Student: How does a nanobody grip a mostly helical surface where aromatic and aliphatic side chains lie among amides and charges? It must cover the greasy parts without stranding polar groups away from water. My target is an HdeA/HdeB family protein from Thalassovita.

Target sequence: MIRALTRALTIAALVTAAPALAETAQERQQRCGIQTGIVQQAVTLRAGRKSQKGATRRILRSDAIAGTKYERNVDILVQWVYGLPQDQLTDDTVTTFEAACNDYKQ

Starting nanobody: QVQLVESGGSLVQPGGSLRLSCAASGRTFLVSAMGWFRQAPGKEREFVAAIFSSSGSTNYADSAKGRFTLSRDNTKNTVYLQMNSLKPDDTAVYYCAAQAPFGVDPSRDDYDYWGQGTQVTVSS

The predicted pose of the binder on its target:
Amino acid sequence: MIRALTRALTIAALVTAAPALAETAQERQQRCGIQTGIVQQAVTLRAGRKSQKGATRRILRSDAIAGTKYERNVDILVQWVYGLPQDQLTDDTVTTFEAACNDYKQ
Amino acid sequence: QVQLVESGGSLVQPGGSLRLSCAASGRTFLVSAMGWFRQAPGKEREFVAAIFSSSGSTNYADSAKGRFTLSRDNTKNTVYLQMNSLKPDDTAVYYCAAQAPFGVDPSRDDYDYWGQGTQVTVSS
Repeated sequence: MIRALTRALTIAALVTAAPALAETAQERQQRCGIQTGIVQQAVTLRAGRKSQKGATRRILRSDAIAGTKYERNVDILVQWVYGLPQDQLTDDTVTTFEAACNDYKQ
Repeated sequence: QVQLVESGGSLVQPGGSLRLSCAASGRTFLVSAMGWFRQAPGKEREFVAAIFSSSGSTNYADSAKGRFTLSRDNTKNTVYLQMNSLKPDDTAVYYCAAQAPFGVDPSRDDYDYWGQGTQVTVSS
């Protein structure tokens, strides 16, 4: 796993110097957007009283997820949403998930 | 962001017991699993045990089965590793680790947050 050297000065967002070895900031933002979409669907389905298993199947069949590498994320993201306390089943949780995903450093 | 702090590492005699603790703080609702890894001198870090937040299911490495028990205190965001029948081969730095749900695959062994480690030494 190769981190772009912190040039301490600027991380030109365009410094994707390790293309095959590390996720660029743009790639991370794209991945986190898709995974946030999974979380949003799971929140909506749980609020609509769908079972965890039913929600997982529905999300796996969706156009955004079916046949993509993101199928692997669905089980754990749905499980996580369905384990949240009821009072955390909110839009704030979805936006916090996306922010934390984008802030994650390997 | 999740912070993890281990405690409880010590020097013990072979056959002895030790209980490690890992306290989580910060955005702990992001934690989908917590577990323990260890690294002996000159060896690669290896999985020991993990517990999943929603189900409470546990998973153990073969080297830990029957001797180590992982448990969780839901009121404190803390997991414990009870280690019994300790052997010299258990000597290692033990790391607490946590998975966030993003980028996580149930079959993967990557963890997103790590503690600083606590030393366990099993020696006469």

Tutor: All the structures and binding effects here come from computation, not experiment. Numbering runs sequentially along each chain, without an antibody scheme. Initially, the binder's CDR1 lies against target W80, T96 and A100, and its CDR2 meets target Q79. Its CDR3 reaches target Q35, I76, W80 and the patch from F97 to Y104.

Student: What does P101W+F102N do in CDR3?

Tutor: It is predicted to weaken binding greatly. Binder P101 rests against target W80 and F97, and binder F102 against target F97, A100, C101 and Y104. The new design cannot be placed reliably. Tryptophan may crowd the proline's space, while asparagine offers little to a hydrophobic patch.

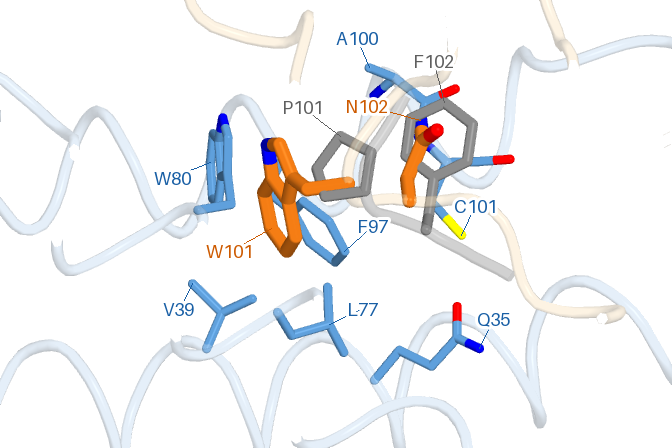
P101W+F102N is overlaid on the earlier pose near target W80, F97 and C101, with old side chains gray, new ones orange and target residues blue. The close-ups each come from a single predicted structure, whose polar contacts are dashed; the text goes by what most predictions agree on, which may be fewer bonds.

Student: And R27K+L30R in CDR1?

Tutor: That design is far less likely to bind, by the model. Binder L30 covers target A100, which binder R27 only grazes, and no dependable pose emerges after the swaps. Putting a charge against that methyl group is a plausible cost.

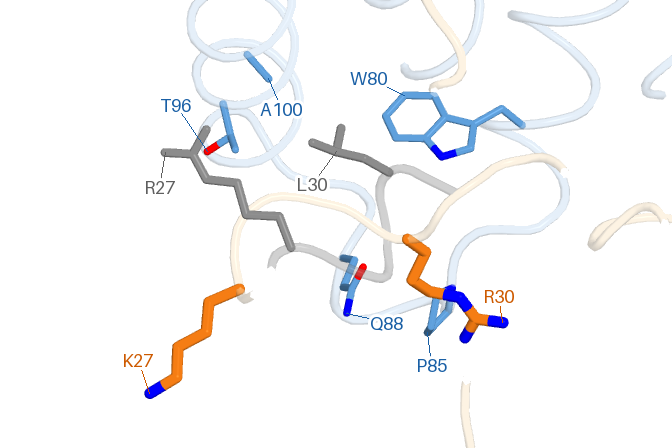
R27K+L30R is overlaid on the earlier pose near target W80, T96 and A100.

Student: What about F102W+P106R in CDR3?

Tutor: The pair is computed to be favorable and becomes the current lead. Binder W102 covers the same target residues as phenylalanine, with a broader ring. Binder R106 keeps the proline's contact with target I76, adding a salt bridge to target D75 and a hydrogen bond to target Q79. Binder D112 also gains a backbone hydrogen bond to target Y104. Either swap could account for the benefit.

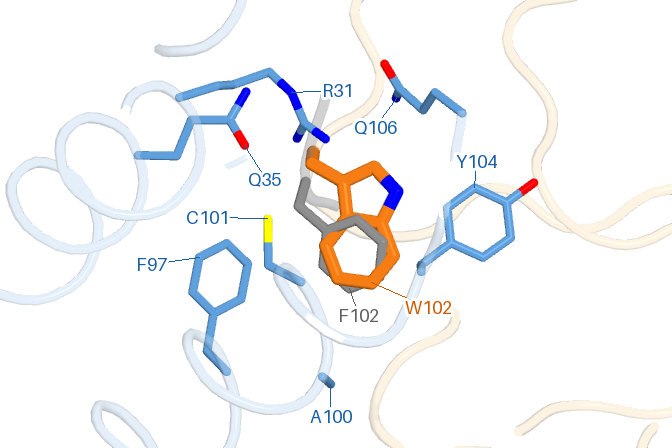
F102W is shown with target F97, A100, C101 and Y104.

Student: From there, how does V104I+D112S fare in CDR3?

Tutor: It is predicted to weaken binding. Binder V104 lies against target R72, whereas isoleucine only brushes R72 and N73. Binder S112 preserves the aspartate's contacts with target Y104, but binder S54 loses its hydrogen bond to the target's Q79 backbone. The loop may sit less snugly.

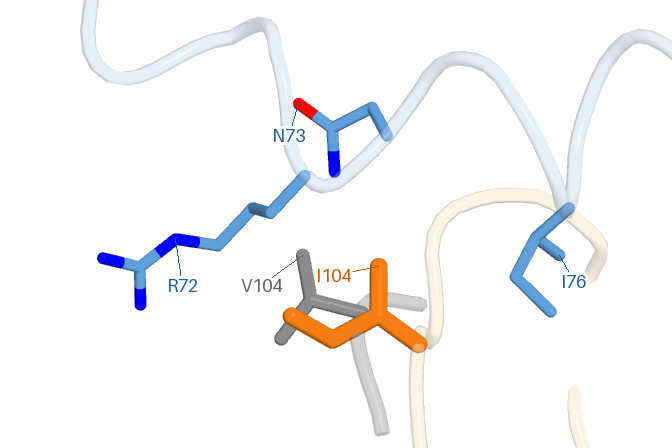
V104I is shown with target R72, N73 and I76.

Student: And G103S+V104I?

Tutor: By the model, it is less likely to bind. Binder G103 hardly meets the target, while serine makes a backbone hydrogen bond to target N73. Binder I104 leaves target R72 for R31, K69, Y70 and N73, and further hydrogen bonds appear elsewhere. These gains do not explain the outcome.

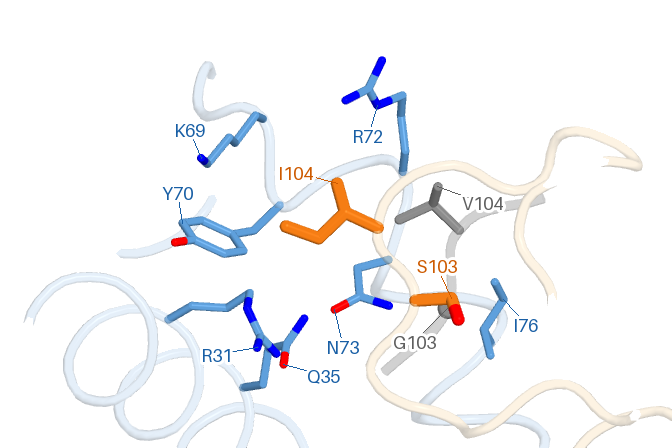
G103S+V104I is shown with target R31, K69, Y70 and N73.

Student: What happens with W102Q+D105F in CDR3?

Tutor: The swaps are computed to be strongly unfavorable. Binder W102 covers the patch around target F97, while binder D105 just skims target I76. The new pose is too uncertain to read, but replacing a large ring with a polar amide probably sacrifices hydrophobic burial.

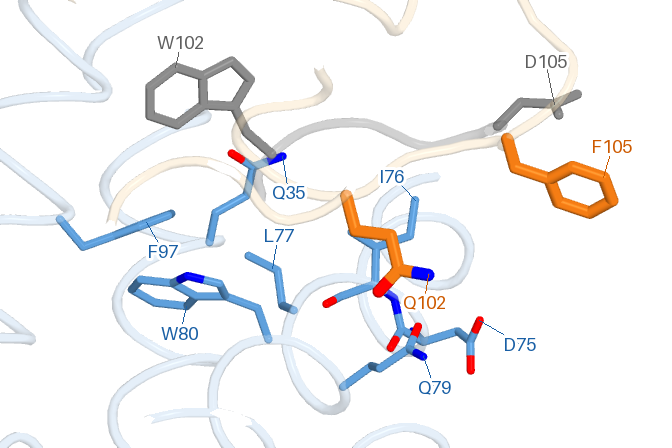
W102Q+D105F is overlaid on the earlier pose near target I76, W80 and F97.

Student: What about S32K+P101S, spanning CDR1 and CDR3?

Tutor: Binding is predicted to weaken sharply. Binder S32 and P101 both touch target W80, and the model finds no trustworthy arrangement once they change. Lysine may be too long beside that ring, and serine lacks proline's rigidity and nonpolar surface.

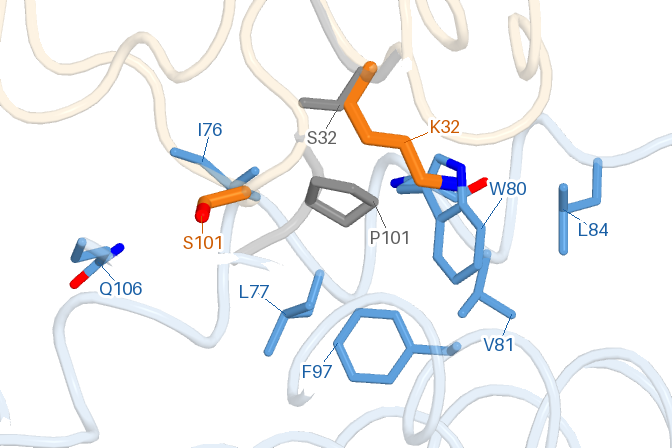
S32K+P101S is overlaid on the earlier pose near target L77, W80 and F97.

Student: And S55I+A100G, in CDR2 and CDR3?

Tutor: The model makes this design much less likely to bind, and its placement is uncertain. Binder S55 hydrogen-bonds to target Q79, which an isoleucine side chain cannot do. Binder A100 has no consistent target contact, though glycine there might loosen CDR3.

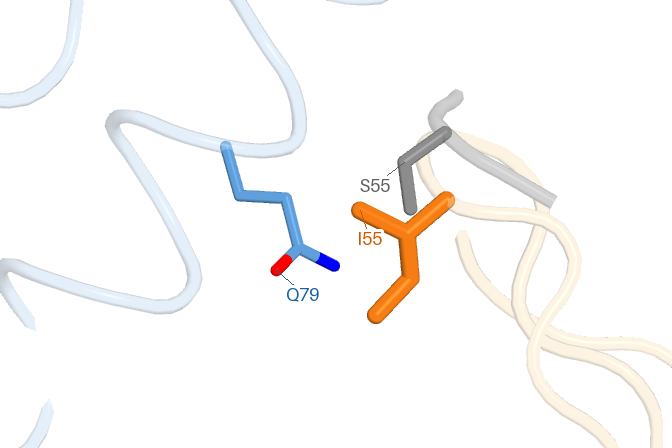
S55I is overlaid on the earlier pose beside target Q79.

Student: How does S54Y+Y111K do, in those same loops?

Tutor: It is computed to be unfavorable. Binder S54 touches target Q79 and G83 and hydrogen-bonds to the Q79 backbone; tyrosine gives up Q79 and lies on G83 and L84. Binder position 111 only grazes target Y104 either way. The pose shifts and binder R106 leaves target I76, perhaps to accommodate the new ring.

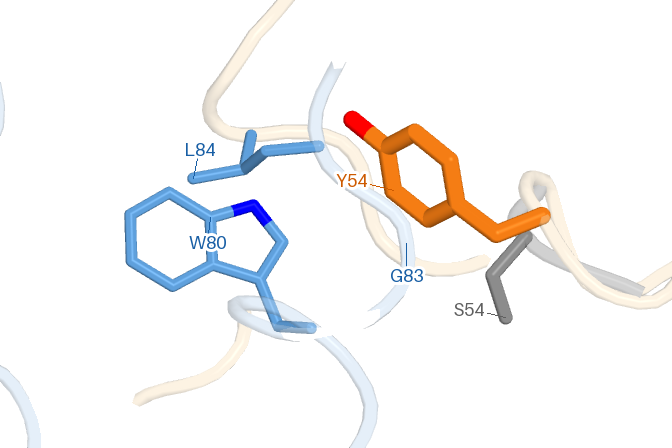
S54Y is shown near target G83 and L84, with the old binder overlaid on the new pose.

Student: What about W102L+V104S?

Tutor: A large weakening of binding is predicted. Binder W102 and V104 lie against the target's F97 patch and R72 respectively, and their replacements yield no reliable pose. Both are smaller, so lost nonpolar coverage is a reasonable suspicion.

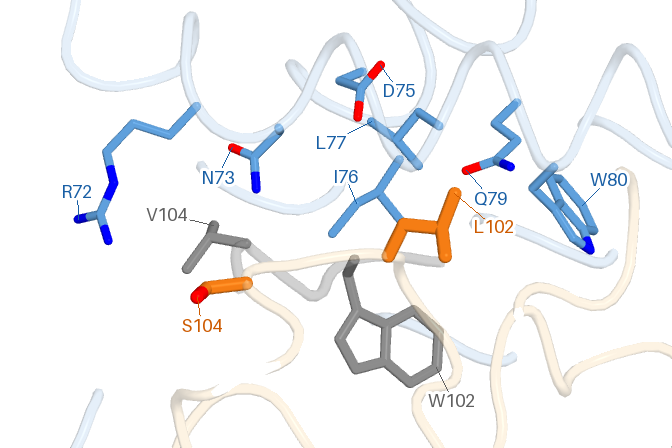
W102L+V104S is overlaid on the earlier pose near target R72, I76 and W80.

Student: And S54N+P101L?

Tutor: This design is less likely to bind, according to the model. Binder N54 trades serine's hydrogen bond to the target's Q79 backbone for one to the W80 backbone. Binder L101 retains target W80 and F97 and adds a backbone hydrogen bond to N73. But the pose shifts: binder S32 leaves target W80, binder R106 leaves target I76, and binder D112 loses its backbone bond. Those losses may outweigh the gains, which include a salt bridge from binder R27 to target D103.

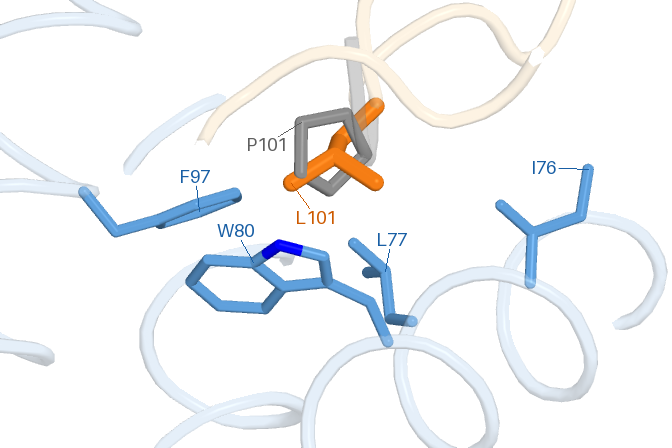
P101L is shown with target I76, L77, W80 and F97.

Student: What does W102I+D112F do?

Tutor: It is predicted to weaken binding. Binder I102 still reaches target F97, C101 and Y104, but misses A100. Binder F112 touches target Y104 without the aspartate's backbone hydrogen bond. Among other rearrangements, binder P101 loses target F97. A branched side chain may fill this patch less well than a flat ring.

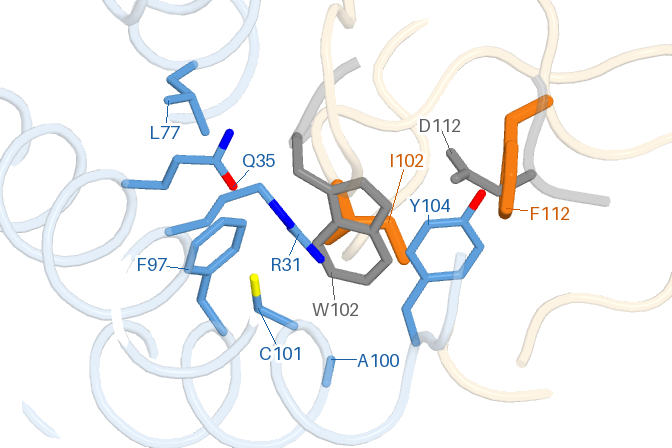
W102I+D112F is shown with target F97, A100, C101 and Y104.

Student: How about F29L+F52T, in CDR1 and CDR2?

Tutor: By the model, it is more likely to bind, so it becomes the current lead. Binder L29 keeps the backbone hydrogen bond to target W80, while its side chain moves from W80 and T96 to L84 and Q88. Binder T52 only skims target Q79, which phenylalanine leans on, and binder S54 loses its bond to the Q79 backbone. Leucine may suit its new surroundings, but the contacts give no clear explanation.

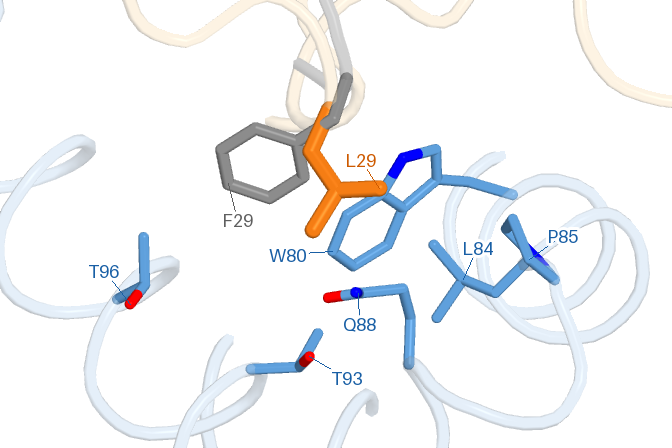
F29L is shown with target W80, L84, Q88 and T96.

Student: And L30S+D105L?

Tutor: That combination is computed to be unfavorable. Binder L30 lies against target W80, F97 and A100, whereas serine makes no lasting contact. Binder position 105 goes from grazing target R72 to a backbone hydrogen bond with target D63, in a different pose. Removing the leucine at 30 may release a hydrophobic anchor.

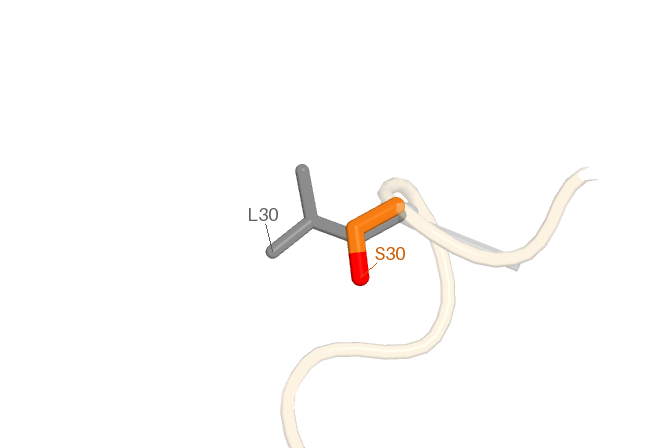
L30S is shown with the old binder overlaid on the new pose and no target residue near enough to draw.

Student: What about D105S+Y113F in CDR3?

Tutor: It is predicted to strengthen binding and takes over as the current lead. Binder position 105 stays peripheral, brushing target I76 instead of R72. Binder F113 meets target Y104 as tyrosine does, and binder W102 gains a backbone hydrogen bond to target Q35. Shedding a charge or a hydroxyl might make burial cheaper, but their effects are not separated.

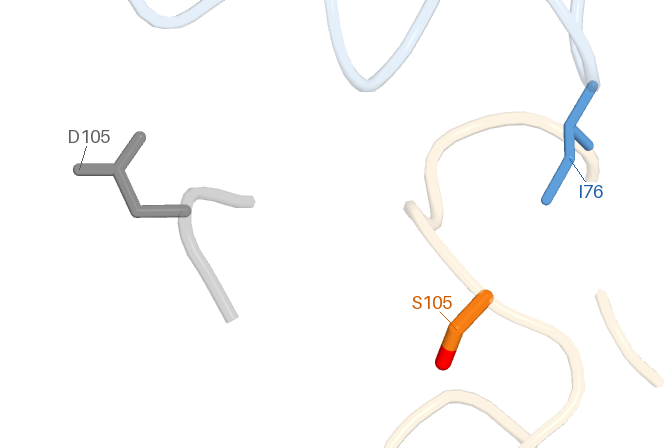
D105S is shown near target I76, with the old binder overlaid on the new pose.

Student: What follows from G103S+S105D?

Tutor: Binding is predicted to weaken. In the current lead, binder G103 makes a backbone hydrogen bond to target N73, which serine loses. Binder position 105 skims target I76 either way. Binder S32 also leaves target W80, and binder P101 leaves target L77. Glycine may permit a turn that serine resists, though the restored aspartate could contribute.

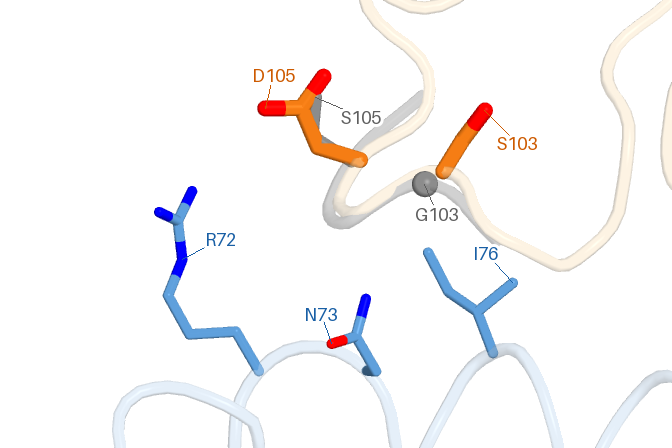
G103S+S105D is shown with target R72, N73 and I76.

Student: And L29E+D112V?

Tutor: It is computed to be highly unfavorable. Binder E29 keeps the backbone bond to target W80 but loses the leucine's contacts, now with target Q88 and T93. Binder V112 touches target Y104 without the backbone hydrogen bond. Binder R27 switches its salt bridge from target D103 to D92, and binder L30 leaves target F97. Glutamate's preference for water may unsettle CDR1.

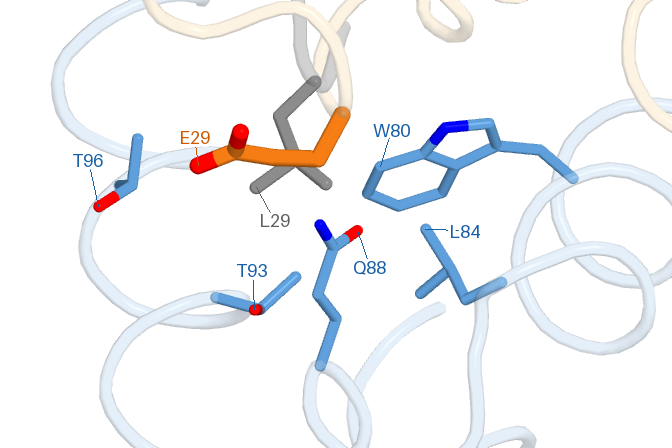
L29E is shown with target W80, Q88 and T93.

Student: How does G103S+V104I fare on the current lead?

Tutor: The model again makes it less likely to bind. Binder S103 loses glycine's backbone bond to target N73, binder I104 meets target R72 just as valine does, and binder P101 loses target L77. This stretch may have little room for added bulk.

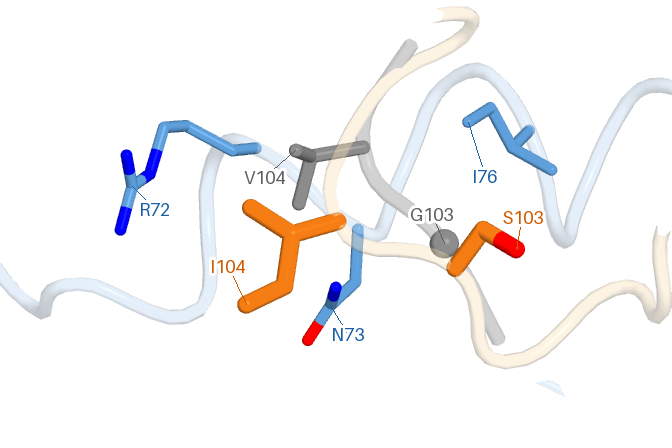
G103S+V104I is shown with target R72, N73 and I76.

Student: And V104I+D112S on the current lead?

Tutor: It is predicted to weaken binding here too. Both binder positions keep their contacts, with target R72 and Y104 respectively. The losses lie elsewhere: binder L30 leaves target F97, binder P101 leaves target L77, and binder W102 loses its bond to target Q35. That suggests a subtly different seating.

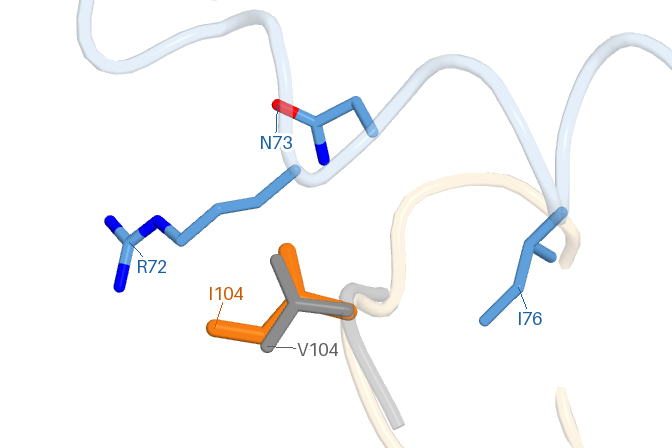
V104I is shown with target R72, N73 and I76.

Student: Which design is best overall?

Tutor: The one carrying F29L+F52T+F102W+D105S+P106R+Y113F. It is far more likely to bind than the start, by the model, and its interface is predicted with confidence.

Final nanobody: QVQLVESGGSLVQPGGSLRLSCAASGRTLLVSAMGWFRQAPGKEREFVAAITSSSGSTNYADSAKGRFTLSRDNTKNTVYLQMNSLKPDDTAVYYCAAQAPWGVSRSRDDYDFWGQGTQVTVSS

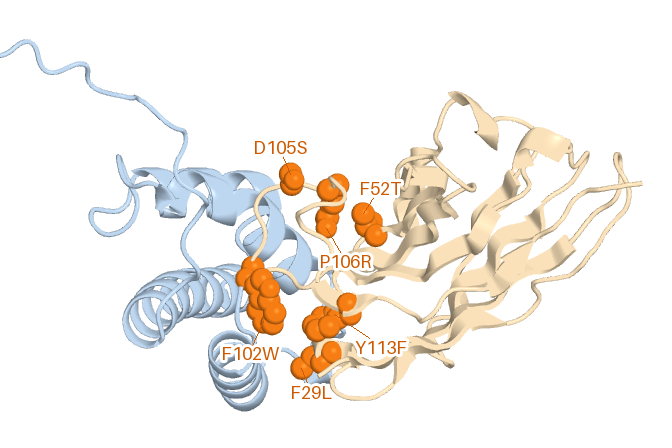
The final complex shows the target in pale blue, the binder in pale orange and side chains that differ from the start as orange spheres.

Student: So what does this target want from a binder?

Tutor: The predictions favor nonpolar coverage of target W80, F97, A100 and Y104, edged with hydrogen bonds. On the binder, that means an aromatic ring at 102, as in W102, with compact P101 and small S32 against target W80. Binder L30 covers target F97 and A100, L29 meets target Q88 and T93, and F113 lies against target Y104.

Around that core, they favor binder G103 and V104 beside target N73 and R72, binder R106 reaching target I76 and Q79, and binder D112 at target Y104. Small polar side chains at binder 54 and 55 appear to suit the region around target Q79.

The predictions argue against charges at binder 29, 30 and 32, nonaromatic replacements at 102, and extra bulk at 54, 101, 103 or 104. Because every swap comes paired with another, these single-position preferences remain inferences.